# A minibinder for phosphoglycolate phosphatase

The target is phosphoglycolate phosphatase from Alphaproteobacteria.

Target sequence: MNGIVFDLDGTLIESAPAICDIANGLMAELDLPALDVAETRRYIGNGASRFLEQALQARRAHSPDAFDTQFTRFMTLYDAAPPEANQPMPGSGEAIHELAAAGYSLAICTNKPMQPTRTLLKSFGWDRLFAAVVAGDTLPERKPHPEPLLKATAELGAAVTFYVGDSEVDAATAEAAGLPFLLFAEGYRKSPLNEIPHAASFSTFAELKGLIESFPVQPATT

Starting binder sequence: DEDERKAEKIARLLDRILDIFRRFFNEGASRAAIRAAIRALLDENGLDSVSFAYQYKNNADGTFDIAFMAWDASDSTPTWQGWLIEGFDPRRR

Co-folded model of the target and the binder:
């Protein structure tokens, strides 16, 4: 009956080191300064094209004329990257298995492109846990537009659906879609928690199922 | 104690919230229009610090299942309320 939609990067998966390696492959080809992981985190969340734009802008190397070629190369490196540099966020794998075993329907809503997403889910053995996967290239719209989240929710068909994410983009997406947002506090957000709209927050995935079950839902009476 | 009063106010508004859904399900209005109407209702009743979320599912028989949730975003540990209305028929009443 209940559904849960998850963001991937910064929520279920610590992906910043892996994305940093991919970006630095391109930076080296362009003879540009490398990113560190902290800088990489700041650019994650708005999709691969926006990530690359920010990295190039910070290096005074963004050029509209060159961008399409550079982005095509970036995506080639991204699609070819081995998944082993990614790690589940501590406890995230245990939490999604626990929720699936308890009968929750699970989905992914991510701005990460579909091919890296599927490769990553398969590498963790999570490829059968999610009834739906909506990726950054599934629709013309991306988060914070509500349509990706609404699509993931509709594919679950649950009466009550929660959205779990880590960032300002996720909070804006949930607000636009009208869904309750559960904020993972240890991801890639840039703002203090009290500045990001959310129904509740959590710092460890061990507390997630209890948090979801603490939301009382009662039949309306006349 | 203030949280109890807000929760009671929200509960008393549930019929009016359902009337908003009835109107918009019959008229085909956007999610943005539904949200704006609920926001206005809460503000008019002194509940401007209350955040809310909702979800609905269209059933094959033309009824809807509606989940409505509300919480006070100004609280450091939010207390929140949730209601599930199954088989809501926008064609009646």
């Amino acid at each position: 009956m209940n559904g849960i939609v998850f963001d991937l990067d910064g929520t279920l998966i610590e992906s910043a080191p892996a994305i940093c390696d991919i970006a630095n492959g391109l930076m080296a080809e362009l003879d540009l300064p490398a990113l560190d992981v902290a800088e990489t985190r700041r650019y994650i969340g708005n999709g691969a094209s926006r990530f690359l734009e920010q990295a190039l802008q910070a290096r005074r190397a963004h050029s509209p004329d060159a961008f399409d070629t550079q982005f095509t190369r970036f995506m080639t490196l991204y699609d070819a990257a081995p998944p082993e540099a990614n790690q589940p966020m501590p406890g995230s794998g245990e939490a999604i298995h626990e929720l699936a075993a308890a009968g929750y329907s699970l989905a992914i809503c991510t701005n990460k492109p579909m091919q890296p997403t599927r490769t990553l889910l398969k590498s963790f053995g999570w490829d059968r846990l999610f009834a739906a996967v909506v990726a950054g290239d599934t629709l013309p719209e991306r988060k914070p537009h509500p349509e990706p989240l609404l699509k993931a929710t509709a594919e679950l068909g649950a009466a009550v659906t929660f959205y779990v994410g880590d960032s300002e983009v996720d909070a804006a997406t949930a607000e636009a879609a009208g869904l309750p947002f559960l904020l993972f506090a240890e991801g890639y957000r840039k703002s203090p928690l009290n500045e990001i709209p959310h129904a509740a927050s959590f710092s460890t995935f061990a507390e997630l199922k209890g948090l979801i079950e603490s939301f009382p839902v009662q039949p309306a009476t006349t | 104690d203030e949280d109890e009063r807000k929760a009671e106010k929200i509960a008393r508004l549930l019929d009016r919230i359902l009337d908003i859904f009835r109107r918009f399900f019959n008229e085909g209005a956007s999610r943005a229009a539904i949200r704006a109407a609920i926001r206005a209702l809460l503000d008019e009743n002194g509940l401007d610090s209350v955040s809310f979320a909702y979800q609905y599912k269209n059933n094959a028989d033309g009824t809807f299942d509606i989940a409505f949730m509300a919480w006070d975003a100004s609280d450091s540990t939010p207390t929140w309320q949730g209601w599930l209305i199954e088989g809501f028929d926008p064609r009646r009443r």

All structures here are computed, as is every verdict on whether binding rises, falls or holds; nothing is measured.

## The first strand

The Q55A design shows poorer predicted binding than its parent, the starting binder. Gln55, on the binder's first strand, hydrogen-bonds to the target's Ala158 and Thr161 and packs against Val160, Thr161 and Leu179. Alanine has neither the reach nor the amide for this, and no reliable complex emerges, suggesting that the glutamine is an anchor.

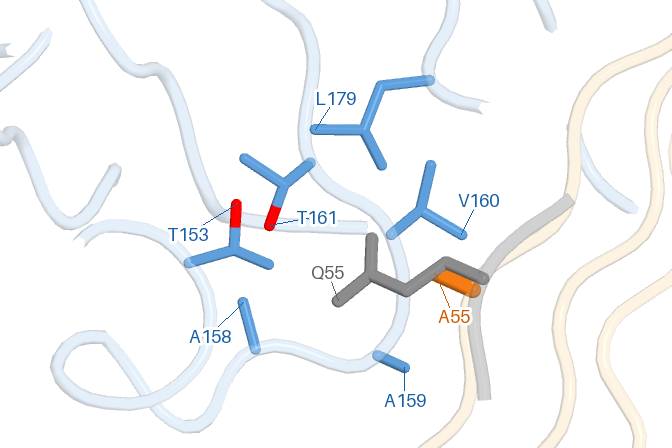
Q55A near the target's Ala158, Thr161 and Leu179, with the old side chain gray, the new one orange and target residues blue. Here and below, any dashes link polar atoms that lie close in one sampled model; some don't hold up in repeat predictions, and the text doesn't count them.

The design combining L14F, A53H and P78V is predicted to underperform the parent. The binder's Ala53 nestles against the target's Leu179 and Pro180, while its Leu14 and Pro78 only graze the target. Histidine may crowd the Ala53 site, but the docking becomes uncertain and no single substitution can be blamed.

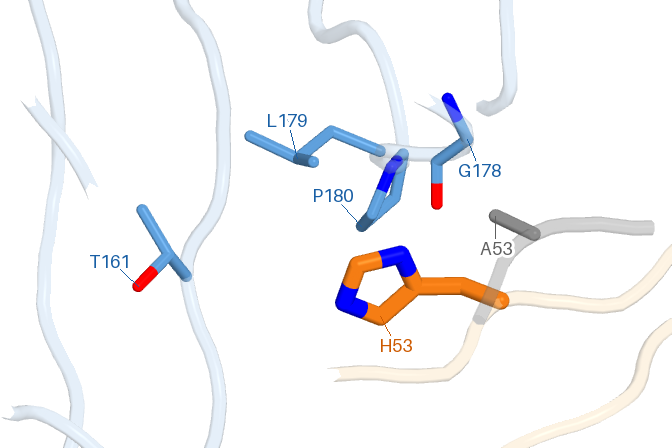
A53H beside the target's Leu179 and Pro180.

Consider Y54A. Predicted affinity rises greatly, and this design becomes the parent. With either side chain, binder position 54 makes a backbone-to-backbone hydrogen bond to the target's Gly178. The differences lie elsewhere: the binder's Lys57 now meets the target's Ala158 and Ala159, and Met69 meets Phe162, although Arg31 and Gln55 give up some contact. Removing the ring plausibly lets the binder's sheet settle more comfortably.

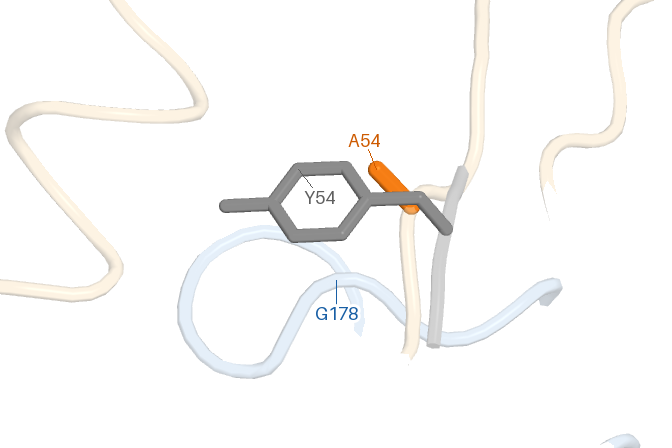
Y54A beside the target's Gly178.

## The sheet face and the second helix

Together, A53S, W71V and W80I are predicted to reduce affinity. Serine keeps the packing of the binder's Ala53, but the smaller replacements for the tryptophans cover less surface. On the second strand, Val71 loses the target's Pro180 and a hydrogen bond to the His198 backbone. On the third, Ile80 leaves the target's Pro180, Ala199 and Phe215. These losses may explain the decline, though their shares are unknown.

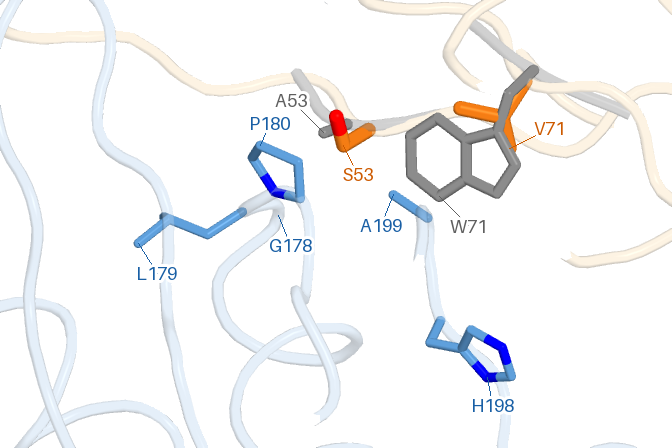
A53S and W71V with the target's Leu179, Pro180, His198 and Ala199.

The R35Q and W80L design shows better predicted binding and becomes the parent. On the binder's second helix, Gln35 preserves arginine's hydrogen bond to the backbone of the target's Glu175, while Leu80 makes no lasting contact. The contacts do not explain the gain, but Trp80 appears dispensable, which casts suspicion on the other substitutions in the previous design.

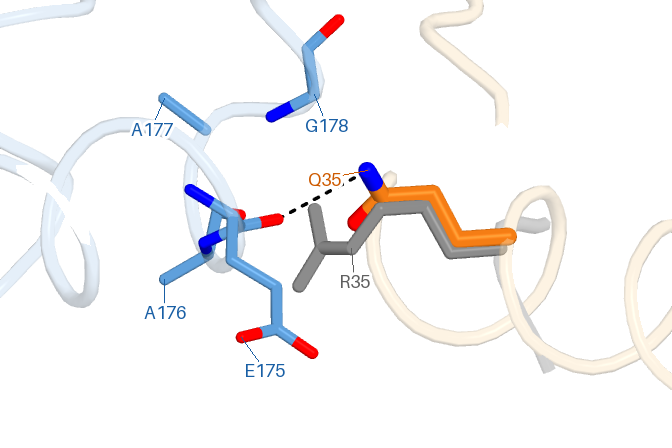
R35Q near the target's Glu175.

The R31F design is predicted to fall far short of the parent. Arg31, also on the binder's second helix, rests against the target's Leu150. Phenylalanine adds Ala177 and Gly178, but the binder's Gln35 loses its bond to Glu175. A flexible, charged side chain may suit this spot better than a rigid ring; touching more of the target need not help.

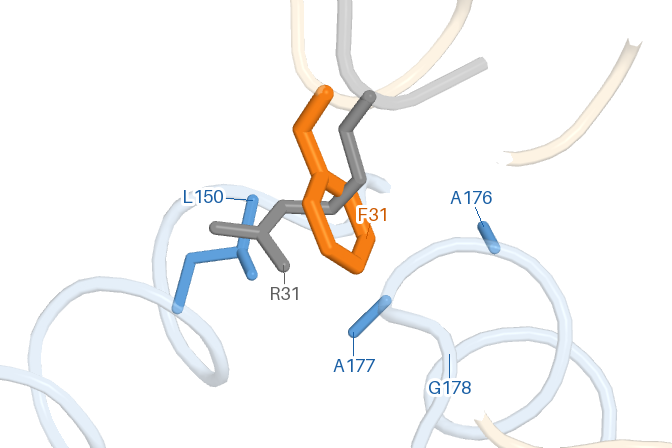
R31F among the target's Leu150, Ala177 and Gly178.

## Strand edges and outlying positions

Consider Q81E with G82Y, both on the binder's third strand. Predicted affinity drops sharply. Position 81 stays clear of the target, but Gly82 makes a backbone hydrogen bond with the target's Gln218. Tyrosine trades this for packing on Val160, Pro216 and Val217. Its bulk probably holds the backbones apart, though the glutamate may contribute too.

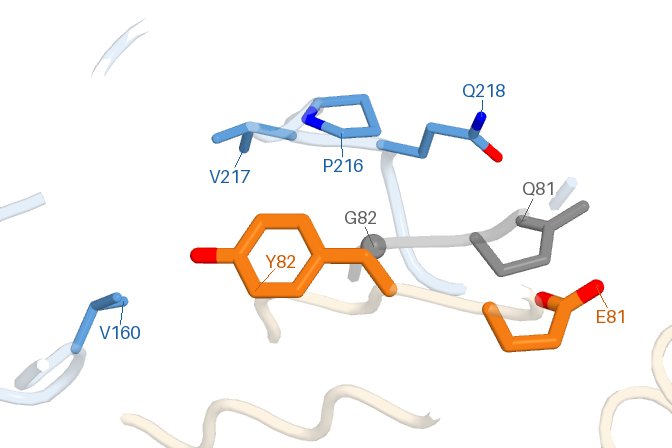
G82Y and Q81E with the target's Val160, Pro216, Val217 and Gln218.

The combination of Q35R, K57R and Q81G is predicted to enhance affinity, giving a new parent. The binder's restored Arg35 forms a salt bridge with the target's Glu175. On the first strand, Lys57 only packs along the target's loop from Gly157 to Ala159, whereas arginine hydrogen-bonds to the Gly157 backbone and still touches Ala159. Binder Gly81 makes no steady contact. Both arginines offer sensible chemistry, but neither is tested alone.

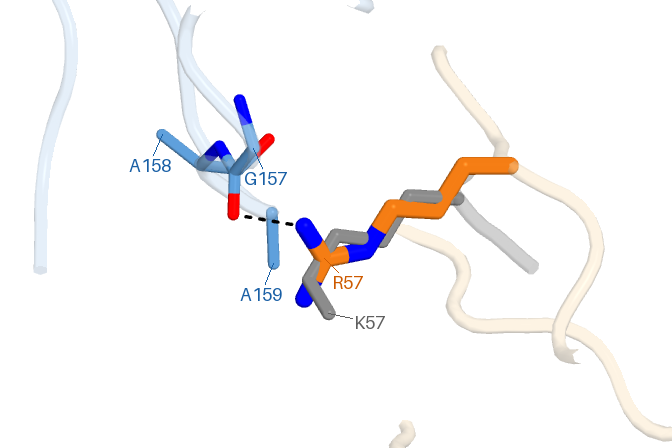
K57R along the target's Gly157, Ala158 and Ala159.

The K9L and D75P design shows essentially unchanged predicted binding, so the parent stays. These binder positions, in the first helix and a loop, have no sustained contact with the target before or after, which probably explains their tolerance.

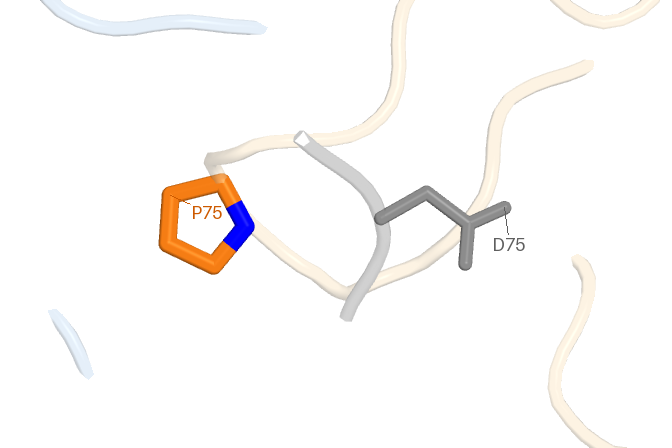
D75P, with the old binder overlaid on the new pose and no target residue near enough to draw.

With S74D and T79P, predicted binding again parallels the parent, and neither is kept. In this binder loop, position 74 remains off the interface, and proline leans on the target's Phe215 as Thr79 does. That contact seems not to need threonine's hydroxyl.

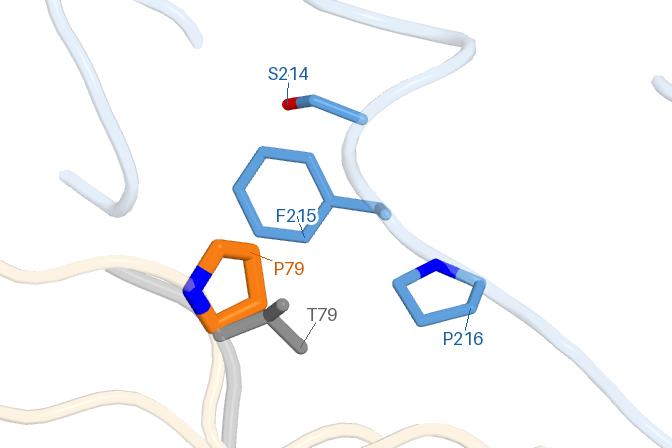
T79P beside the target's Ser214, Phe215 and Pro216.

## The first strand and its surroundings

Consider A54F, Q55N and M69F together. Predicted affinity is much lower. The binder's Phe54 keeps the backbone bond to the target's Gly178, and Phe69 touches the same hydrophobic residues as methionine. The shorter Asn55, however, bonds to the target's Ala158 and Ala159 instead of Thr161. A displaced anchor and the return of a ring at position 54 are both plausible causes.

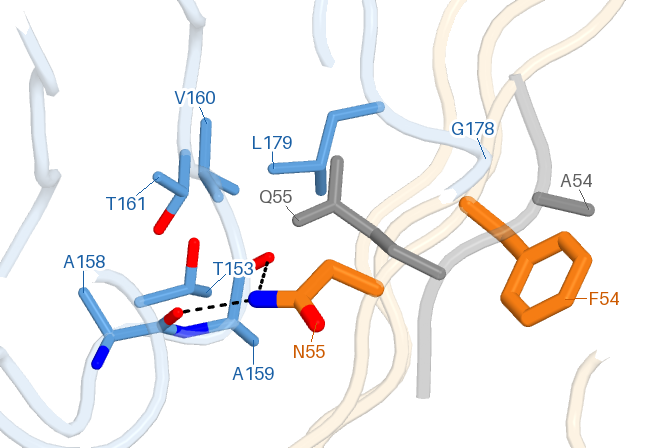
Q55N and A54F with the target's Ala158, Ala159, Thr161 and Gly178.

The set A54Q, R57Q and F88H is predicted to reduce affinity severely. The binder's Gln54 retains the backbone bond, while Gln57 shifts its hydrogen bond from the target's Gly157 to Ala158 and leaves Ala159. Binder His88 loses phenylalanine's faint touch on the target's Thr222. Added bulk at position 54 is again a suspect, alongside the loss of arginine's reach and charge.

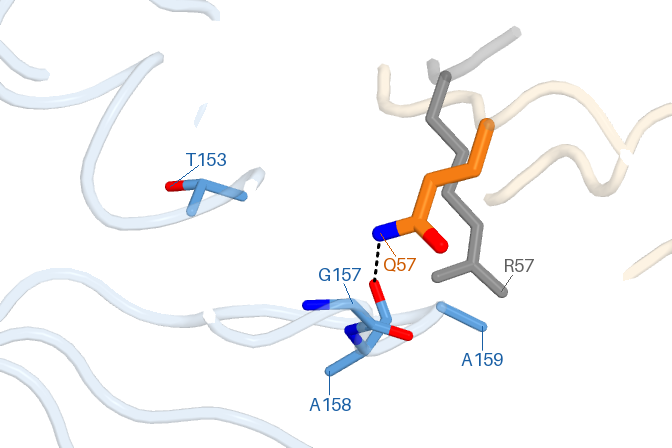
R57Q along the target's Gly157, Ala158 and Ala159.

The L14S and T79A design shows poorer predicted binding. The binder's Ala79 still meets the target's Phe215 and adds Pro216, while Ser14 loses leucine's slight contact with Ala220. Farther away, the binder's Ala54 loses its bond to the target's Gly178, and Arg31 leaves Leu150. Perhaps Leu14 supports the binder's fold, so that a small polar replacement in the first helix disturbs distant contacts.

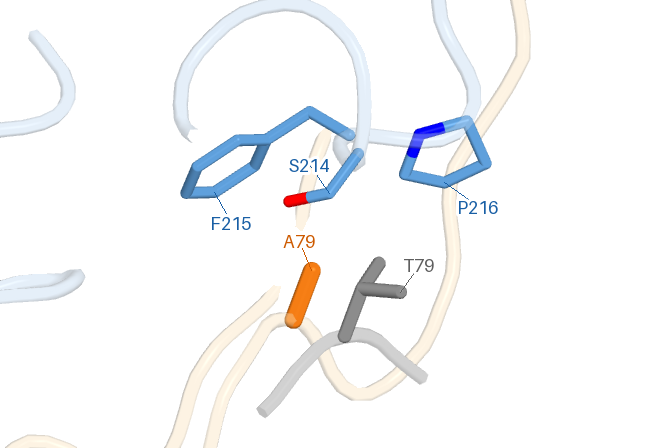
T79A beside the target's Phe215 and Pro216.

The design with R31W, A54Y and W71F is predicted to underperform the parent by a wide margin. No trustworthy pose is found, so new contacts cannot be read. It puts rings at binder positions 31 and 54, where they have already fared poorly, and removes Trp71's indole NH, the likely donor to the target's His198 backbone. Any of these could matter.

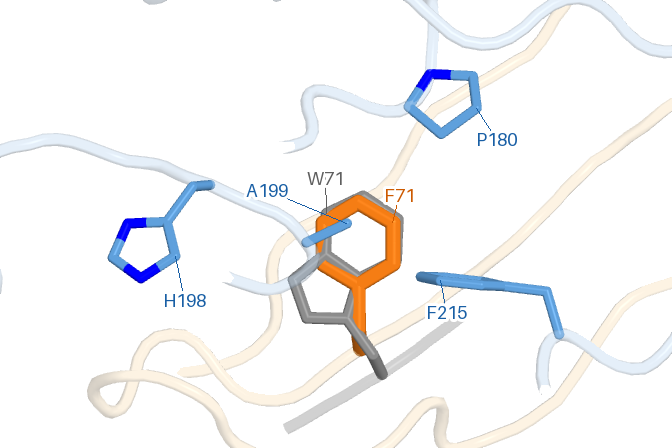
W71F with the target's Pro180, His198, Ala199 and Phe215.

## The rim of the interface

Consider I10V, S51G and S76D. Predicted affinity is raised, and this design becomes the parent. These binder positions lie in the first helix, the first strand and a loop, and none holds a steady target contact before or after. The contacts therefore leave the gain unexplained; an effect on the binder's own shape is possible.

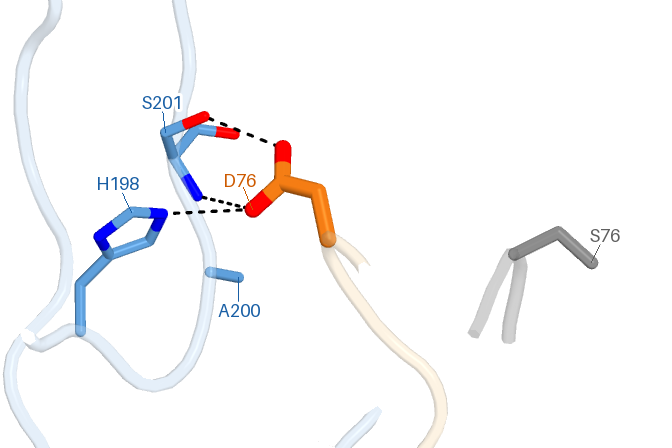
S76D near the target's His198, Ala200 and Ser201, with the old binder overlaid on the new pose.

The pair R31M and R57S is predicted to reduce affinity. The binder's Met31 no longer rests on the target's Leu150, and Ser57 loses the bond to Gly157, merely brushing Ala158 and Ala159. Both losses fit a preference for long, basic side chains here, although their effects cannot be separated.

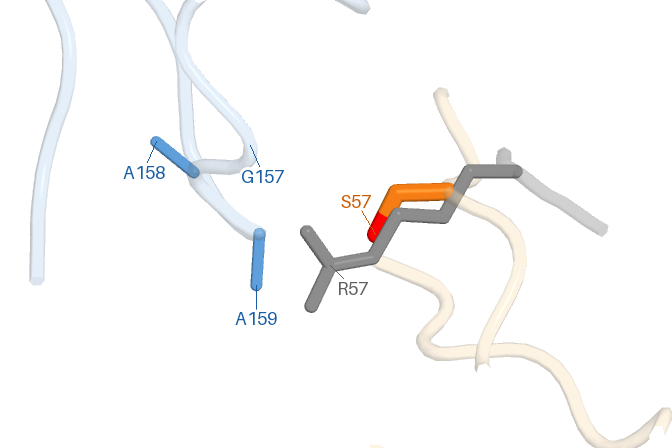
R57S near the target's Gly157, Ala158 and Ala159.

## What the target asks of a binder

The best design overall is the parent produced by I10V, S51G and S76D, which also carries Y54A, K57R, W80L and Q81G. It has a confidently modelled interface and is predicted to bind far better than the starting binder.

Final binder sequence: DEDERKAEKVARLLDRILDIFRRFFNEGASRAAIRAAIRALLDENGLDSVGFAAQYRNNADGTFDIAFMAWDASDDTPTLGGWLIEGFDPRRR

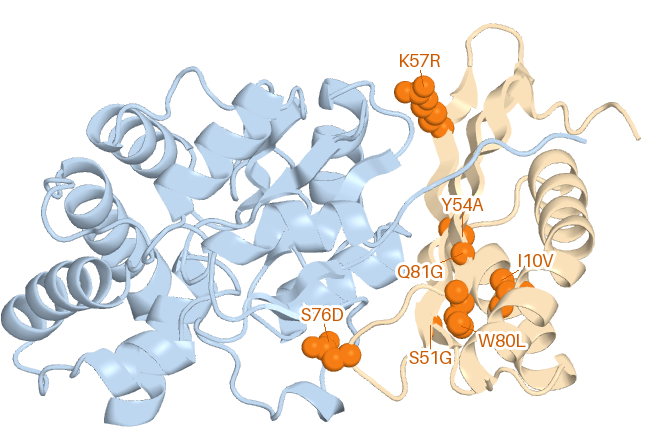
The whole final complex, with the target pale blue, the binder pale orange and side chains that differ from the start as orange spheres.

The predictions favor a binder whose strands lie close enough to pair with the target's backbone: binder position 54 with Gly178, Gly82 with Gln218, and Leu84 with Gln218 and Ala220. Alanine at 54 gives the clearest gain, and glycine appears to suit 82. Binder Gln55 supplies an amide long enough to reach the target's Thr161.

Hydrophobic packing complements these bonds. The binder's small Ala53 fits against the target's Leu179 and Pro180, Met69 covers Phe162, Pro180, Phe215 and Val217, and Trp71 spans Pro180, His198 and Ala199. Around them, the predictions favor arginines at binder positions 31, 35 and 57, facing the target's Leu150, Glu175 and Gly157, although the evidence for 35 and 57 comes only from combined substitutions.

The predictions argue most directly against a ring at binder position 31 or 54 and against trimming Gln55 to alanine. Less certainly, they discourage bulk at 82 and smaller replacements for Leu14, Arg57 or Trp71.